User: How does a nanobody grip a mostly helical surface where hydrophobic side chains lie among acidic ones? The target is a cytochrome c oxidase subunit.

Target sequence: MSEETPLRTVGFDARFPNQNQTKHCWQSYVDYHKCINAKGEDFEPCKVFFKTYSALCPVDWVEKWDGQREAGKFAGDLN

Starting nanobody: EVQLVESGGGLVQPGGSLRLSCAASGFFFEAYYMSWVRQAPGKGLEWVSYIYGLRGTINYADSVKGRFTISRDNSKNTLYLQMNSLRAEDTASYYCARSIGASRKFDVWGQGTLVTVSS

Predicted starting complex, target first:
Amino acid sequence: MSEETPLRTVGFDARFPNQNQTKHCWQSYVDYHKCINAKGEDFEPCKVFFKTYSALCPVDWVEKWDGQREAGKFAGDLN
Amino acid sequence: EVQLVESGGGLVQPGGSLRLSCAASGFFFEAYYMSWVRQAPGKGLEWVSYIYGLRGTINYADSVKGRFTISRDNSKNTLYLQMNSLRAEDTASYYCARSIGASRKFDVWGQGTLVTVSS
Repeated sequence: MSEETPLRTVGFDARFPNQNQTKHCWQSYVDYHKCINAKGEDFEPCKVFFKTYSALCPVDWVEKWDGQREAGKFAGDLN
Repeated sequence: EVQLVESGGGLVQPGGSLRLSCAASGFFFEAYYMSWVRQAPGKGLEWVSYIYGLRGTINYADSVKGRFTISRDNSKNTLYLQMNSLRAEDTASYYCARSIGASRKFDVWGQGTLVTVSS
């Protein structure tokens, strides 16, 4: 019954992704976690990466990646 | 320090309403999955709802859909649960819980607030 907000609110319709948006989504996700690991969650410049990947990435990708980090199985280097 | 503090519990009659609050501190609130979880007396934990992300992705357990509304105010680092049309089976301690993913593996818990639905 619940429907999530359509991804078009992130500045581009995710039904028609291009490589730059996909890379930008992934890179911002990785950069957020690298940044907070190095500087802490309170470091304001890291939050720009959070906002970027929150706007660009499909929610189900983020949930998958969050689950992978939680389980210690995330493929990206976060150091 | 990371803290979650619930409030707003109490005694309410069936059909009544109650609003729970959870004050969060010590972490970047909007980057986490925030959940309500309840435990009826003598029973196991039952997940109720979560909210996640800047766009506010929300999910509810079937047992509360249409009656409960989760929300948050990021400027106040506060999570809310509006509970309407309360029933005796909603009697439980209600906990605010934080996780880094949707798997419901929670790393921070509040102390709980008791909701009793009784005549």

Model: It has to cover nonpolar surface while giving carboxylates partners in place of water. Every structure and outcome here is computed rather than measured. Numbering is sequential along each chain, with no antibody scheme.

Initially, the binder's Phe28, Glu30, Ala31 and Leu54 gather around target Phe50. Binder Tyr32, Tyr33 and Ser103 hydrogen-bond to target Glu41, Asp66 and Glu70, respectively. Each variant is compared with the reference, the best design so far.

User: What does Y33P+I100Y do?

Model: Predicted affinity falls sharply. In CDR1, proline loses Tyr33's hydrogen bond and packing with target Asp66, while in CDR3, Tyr100 rests against target Glu70 as isoleucine did. The binder also shifts, bringing its Tyr52 against target Glu63 and its Arg55 against target Val59. This pair alone cannot apportion the blame.

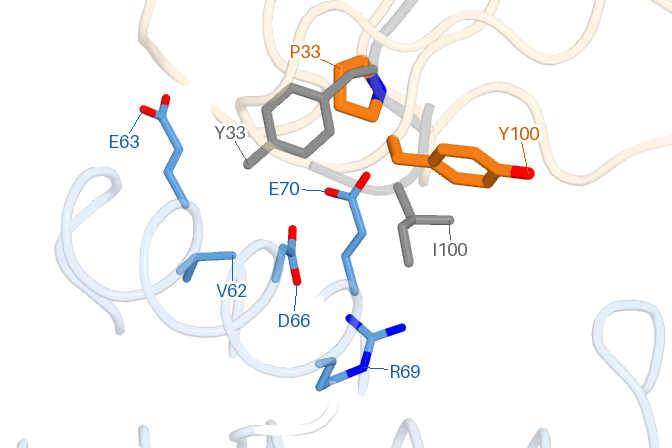
Y33P+I100Y near target Asp66 and Glu70, with old side chains gray, new ones orange and target residues blue. These views use one predicted model apiece and draw its polar contacts as dashes; the text goes by what most predictions agree on, which may be fewer bonds.

User: And I100Y alone?

Model: It scores below the reference. Binder Ile100 lies against target Glu70, whereas tyrosine only grazes target Asp66, Arg69 and Glu70. The larger ring may fit this helix face less well.

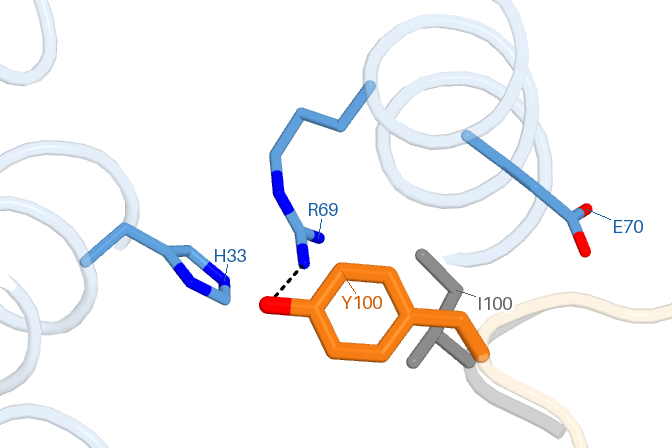
I100Y with target His33, Arg69 and Glu70.

User: What about F27T+Y32E?

Model: The pair is predicted to impair binding. Binder position 27 makes little contact either way, but replacing binder Tyr32 trades a hydrogen bond to target Glu41 for a nearby like charge. The binder moves, and despite some new contacts, its Phe28 loses target Glu41 and Phe50. Repulsion is a plausible cause, though neither CDR1 mutation is isolated.

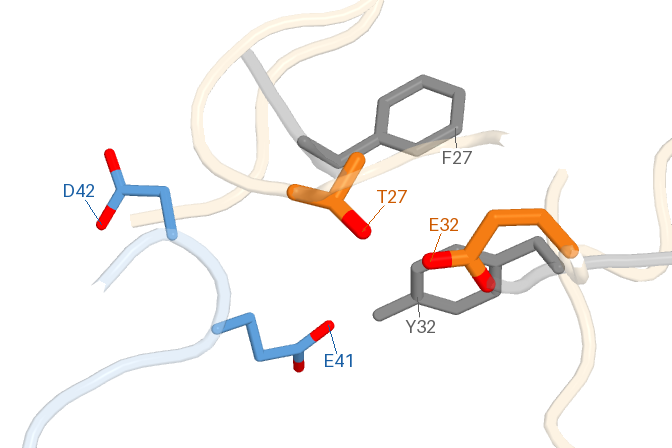
F27T+Y32E beside target Glu41 and Asp42.

User: How does F28M fare?

Model: It is a poorer predicted binder. Methionine keeps this CDR1 position's contacts with target Tyr32, Lys47 and Phe50, but loses the packing and backbone hydrogen bond to target Glu41. That glutamate also loses its bond to binder Tyr32, instead forming a salt bridge with binder Arg98 and approaching the like-charged binder Asp107. The rigid phenyl ring may help organize this corner.

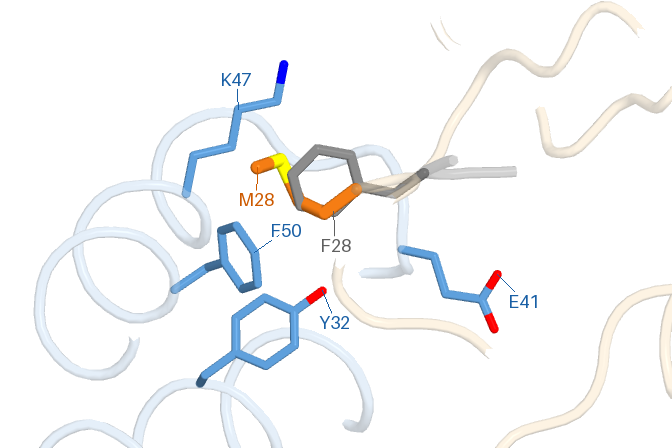
F28M among target Tyr32, Glu41, Lys47 and Phe50.

User: What happens with T57I?

Model: Predicted affinity rises, and this variant becomes the reference. In CDR2, Thr57 only brushes target Val59 and Glu63, while isoleucine settles against the valine. The gain probably comes from matching one aliphatic side chain with another.

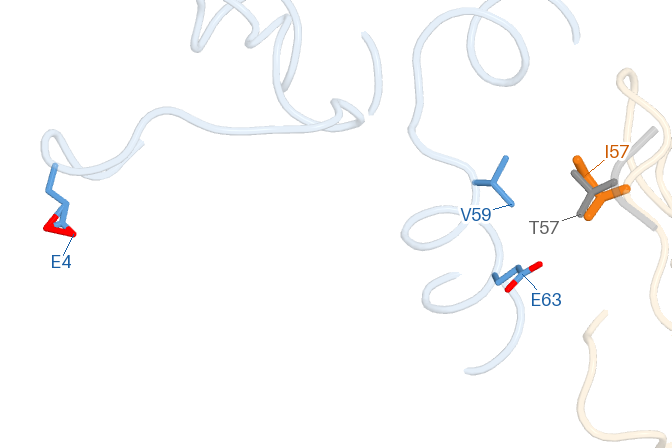
T57I near target Val59 and Glu63.

User: And I57T+S103G?

Model: It scores about level with the reference, which keeps Ile57 and Ser103. This time threonine does reach target Val59, so that contact is not exclusive to isoleucine. In CDR3, glycine replaces serine's hydrogen bond to target Glu70 with one from its backbone. Both contacts survive, which may explain the tie, although opposing effects could also cancel.

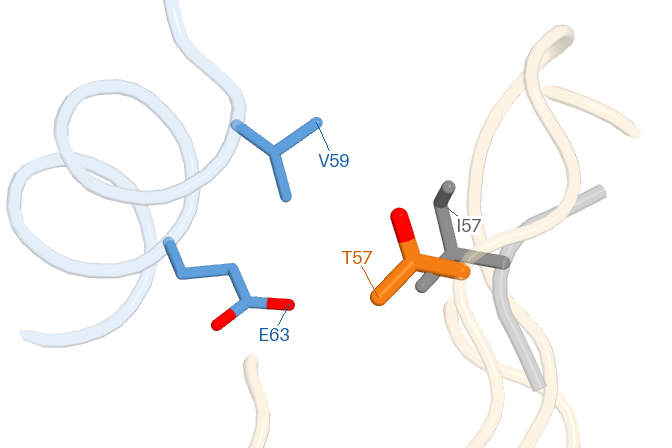
I57T with target Val59 and Glu63.

User: What does A31W+R55Y do?

Model: It is predicted to impair binding severely. In the reference, CDR1's Ala31 sits against target Phe50, and CDR2's Arg55 skims target Ser54 and Ala55. The variant cannot be placed reliably, so its contacts are unknown. Tryptophan may crowd a space suited to a methyl group, but R55Y could contribute too.

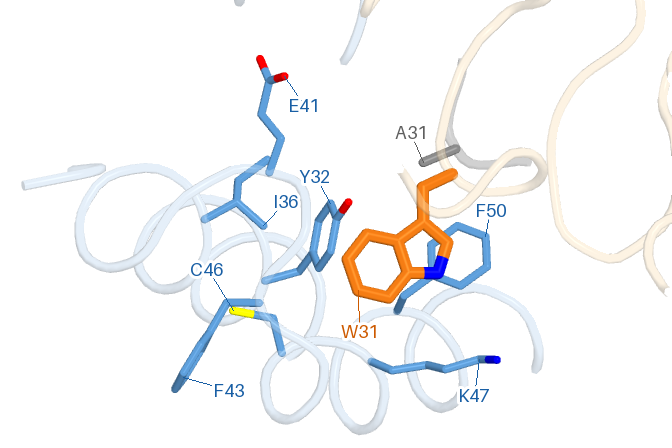
A31W with target residues including Tyr32, Lys47 and Phe50.

User: What about S99T?

Model: It scores far below the reference. Serine and threonine at this CDR3 position both make only glancing contact with target Glu70, so the contacts do not explain the loss. The added methyl might disturb the loop's shape.

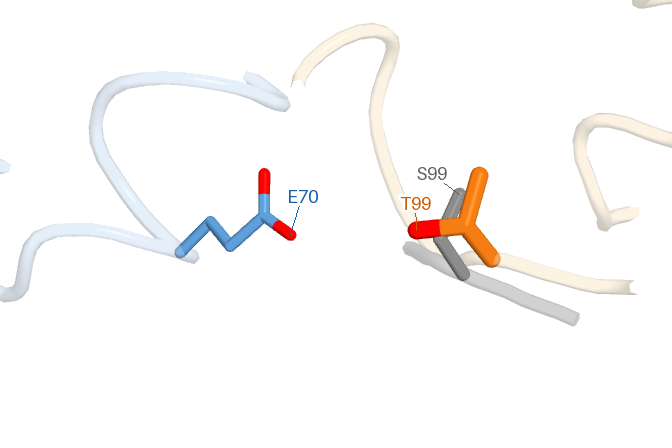
S99T near target Glu70.

User: How does Y33P fare alone?

Model: Predicted affinity falls steeply, and no dependable binding arrangement emerges. Proline removes the ring and hydroxyl with which binder Tyr33 meets target Asp66, and it also constrains the backbone. Either effect could matter, and this mutation may account for much of the loss in Y33P+I100Y.

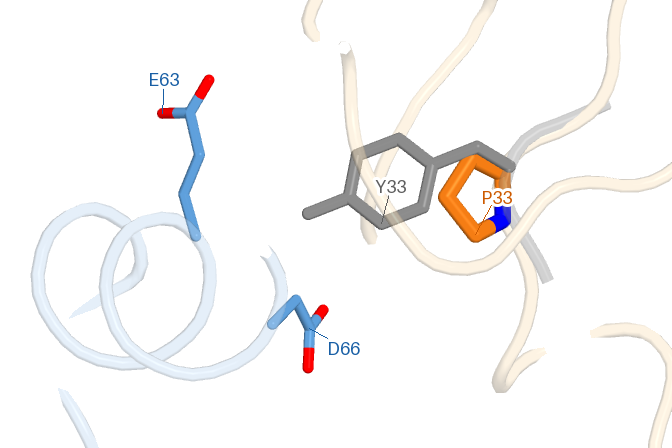
Y33P with target Glu63 and Asp66.

User: And K105P?

Model: It is a much poorer predicted binder. CDR3's Lys105 lies against target Glu70, while the proline variant has no trustworthy placement. Losing that contact, removing a positive charge near an acidic surface and bending the loop are all possible causes.

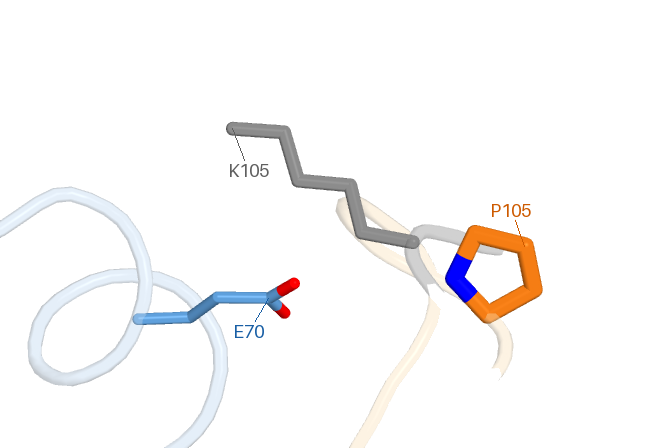
K105P beside target Glu70.

User: What happens with G101S?

Model: It is predicted to improve binding and joins T57I in the reference. CDR3's Gly101 scarcely reaches target Asp66 and Glu70, whereas serine presses against both and hydrogen-bonds to the glutamate. A small hydroxyl donor seems well suited to these carboxylates, adding a partner with little bulk.

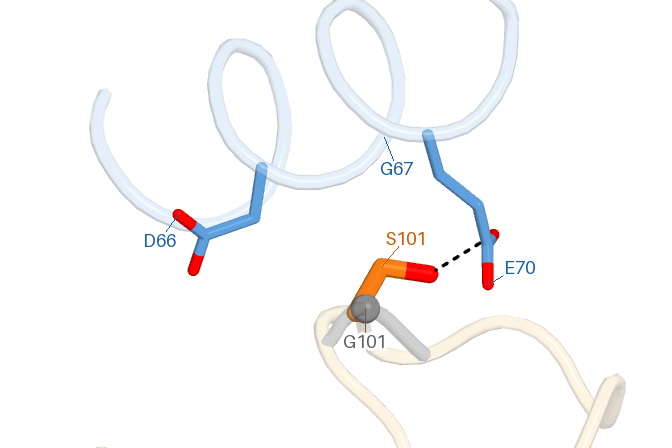
G101S with target Asp66, Gly67 and Glu70.

User: What does A102G do?

Model: Predicted affinity is essentially unchanged, and the reference keeps alanine. Neither residue at this CDR3 position makes lasting contact with the target, so the methyl group appears dispensable.

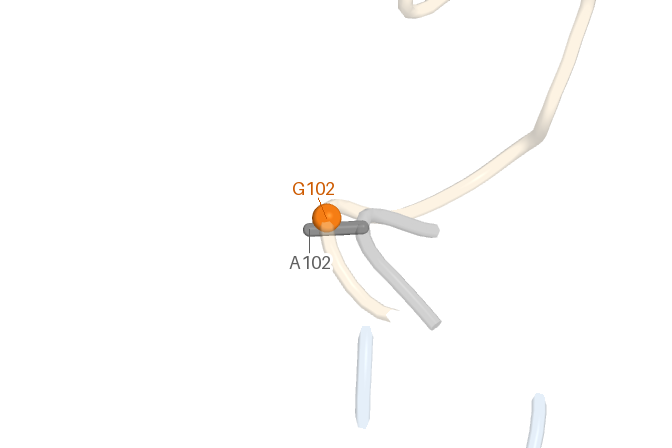
A102G, with no target residue close enough to be drawn.

User: What about E30Y?

Model: It scores below the reference. Tyrosine contacts target Phe50 as glutamate did, but neighboring binder Ala31 loses its contact with that ring. The bulky aromatic may displace existing CDR1 packing without adding much of its own.

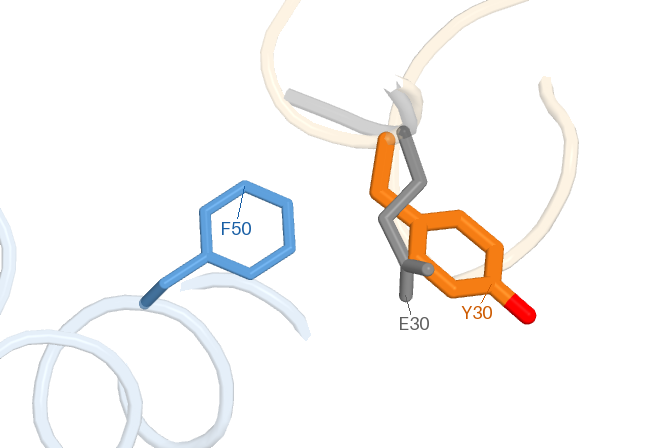
E30Y beside target Phe50.

User: How does Y33F fare?

Model: It is predicted to impair binding greatly. Phenylalanine loses binder Tyr33's hydrogen bond to target Asp66 and only grazes that residue and target Glu63. Since just the hydroxyl is removed, the hydrogen bond probably anchors the ring, a reading that also fits Y33P.

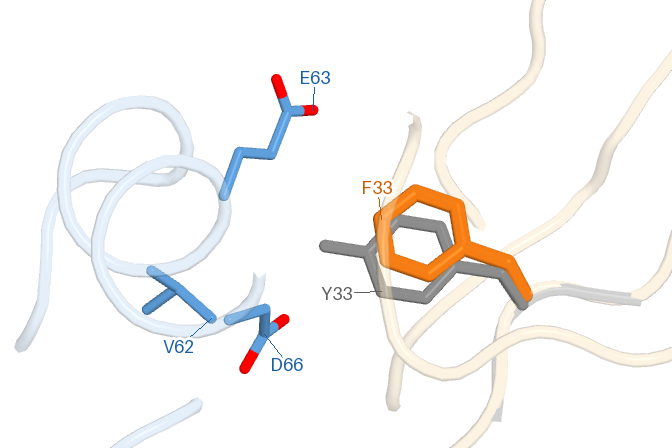
Y33F near target Val62, Glu63 and Asp66.

User: And I100R?

Model: Predicted affinity falls. Arginine gives up isoleucine's packing against target Glu70 and forms no salt bridge, merely brushing target Asp66, Arg69 and Glu70. Binder Ser101 also loses its packing with that glutamate, though binder Arg55 gains a hydrogen bond to the backbone of target Ser54. As with I100Y, a longer side chain seems to fit less well, even with a complementary charge.

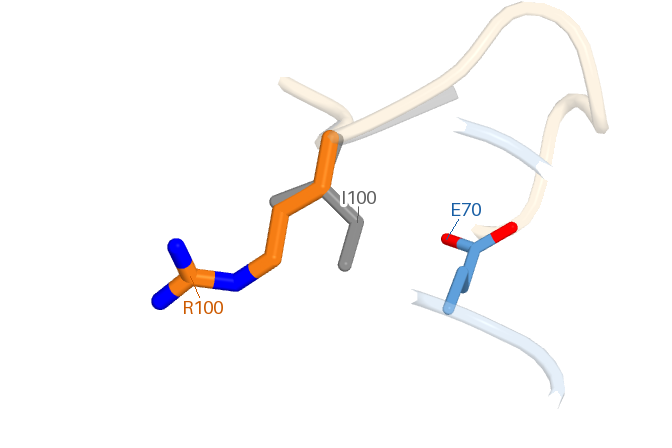
I100R near target Glu70, with the old binder laid onto the new pose.

User: What happens with E30V+G56A?

Model: It is a better predicted binder and becomes the reference. In CDR1, Val30 keeps glutamate's contact with target Phe50, while CDR2's position 56 has no persistent target contact before or after. Compact, nonpolar valine may suit the phenyl ring better than glutamate or bulky tyrosine, and alanine may steady its loop, but neither mutation can be credited alone.

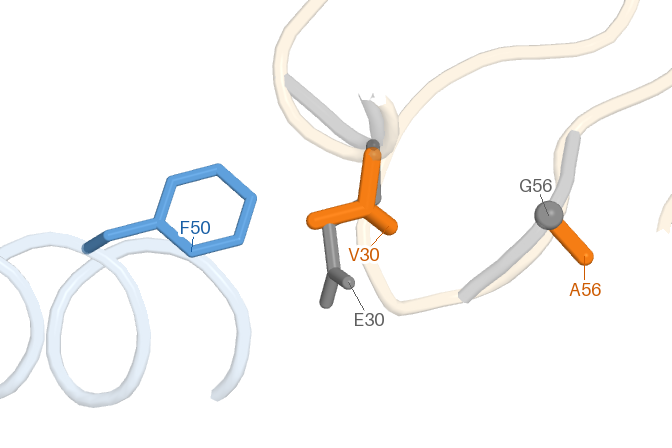
E30V+G56A with target Phe50, the old binder laid onto the new pose.

User: Which design is best overall?

Model: The one carrying E30V+G56A+T57I+G101S, which scores far above the start and has a confidently predicted interface.

Its sequence: EVQLVESGGGLVQPGGSLRLSCAASGFFFVAYYMSWVRQAPGKGLEWVSYIYGLRAIINYADSVKGRFTISRDNSKNTLYLQMNSLRAEDTASYYCARSISASRKFDVWGQGTLVTVSS

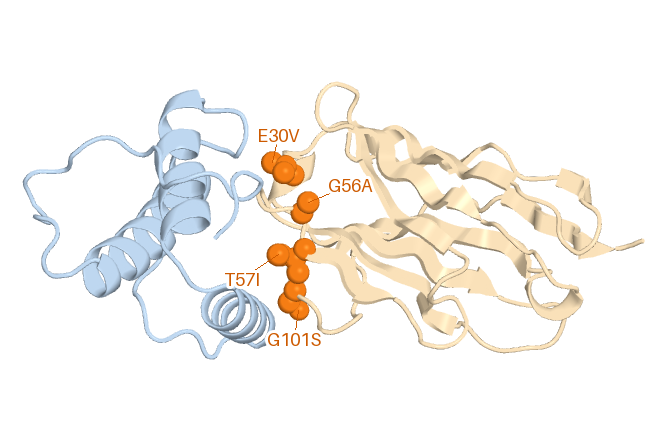
The whole final complex, with the target pale blue, the binder pale orange and side chains that differ from the start as orange spheres.

User: What does this target want from a binder?

Model: The predictions favor fitted nonpolar side chains on its hydrophobic surface. Around target Phe50, that means an aromatic ring at binder position 28 and compact residues at 30 and 31, alongside Leu54, which is never varied. Against target Val59, they favor binder Ile57.

At the carboxylates, they favor hydrogen-bond donors: above all binder Tyr33 for target Asp66, then binder Tyr32 for target Glu41 and binder Ser101 for target Glu70. Binder Ile100 and Lys105 also lie against Glu70 of the target, and binder position 103 bonds to it as either serine or glycine. Binder Tyr52 ends up bonded to target Glu63, though its contribution is untested.

They disfavor losing the hydroxyl at binder position 33, proline at 33 or 105, methionine at 28, threonine at 99, tyrosine at 30 and long side chains at 100. An acid at binder position 32 and tryptophan at 31 also look risky, although each appears only with a second mutation.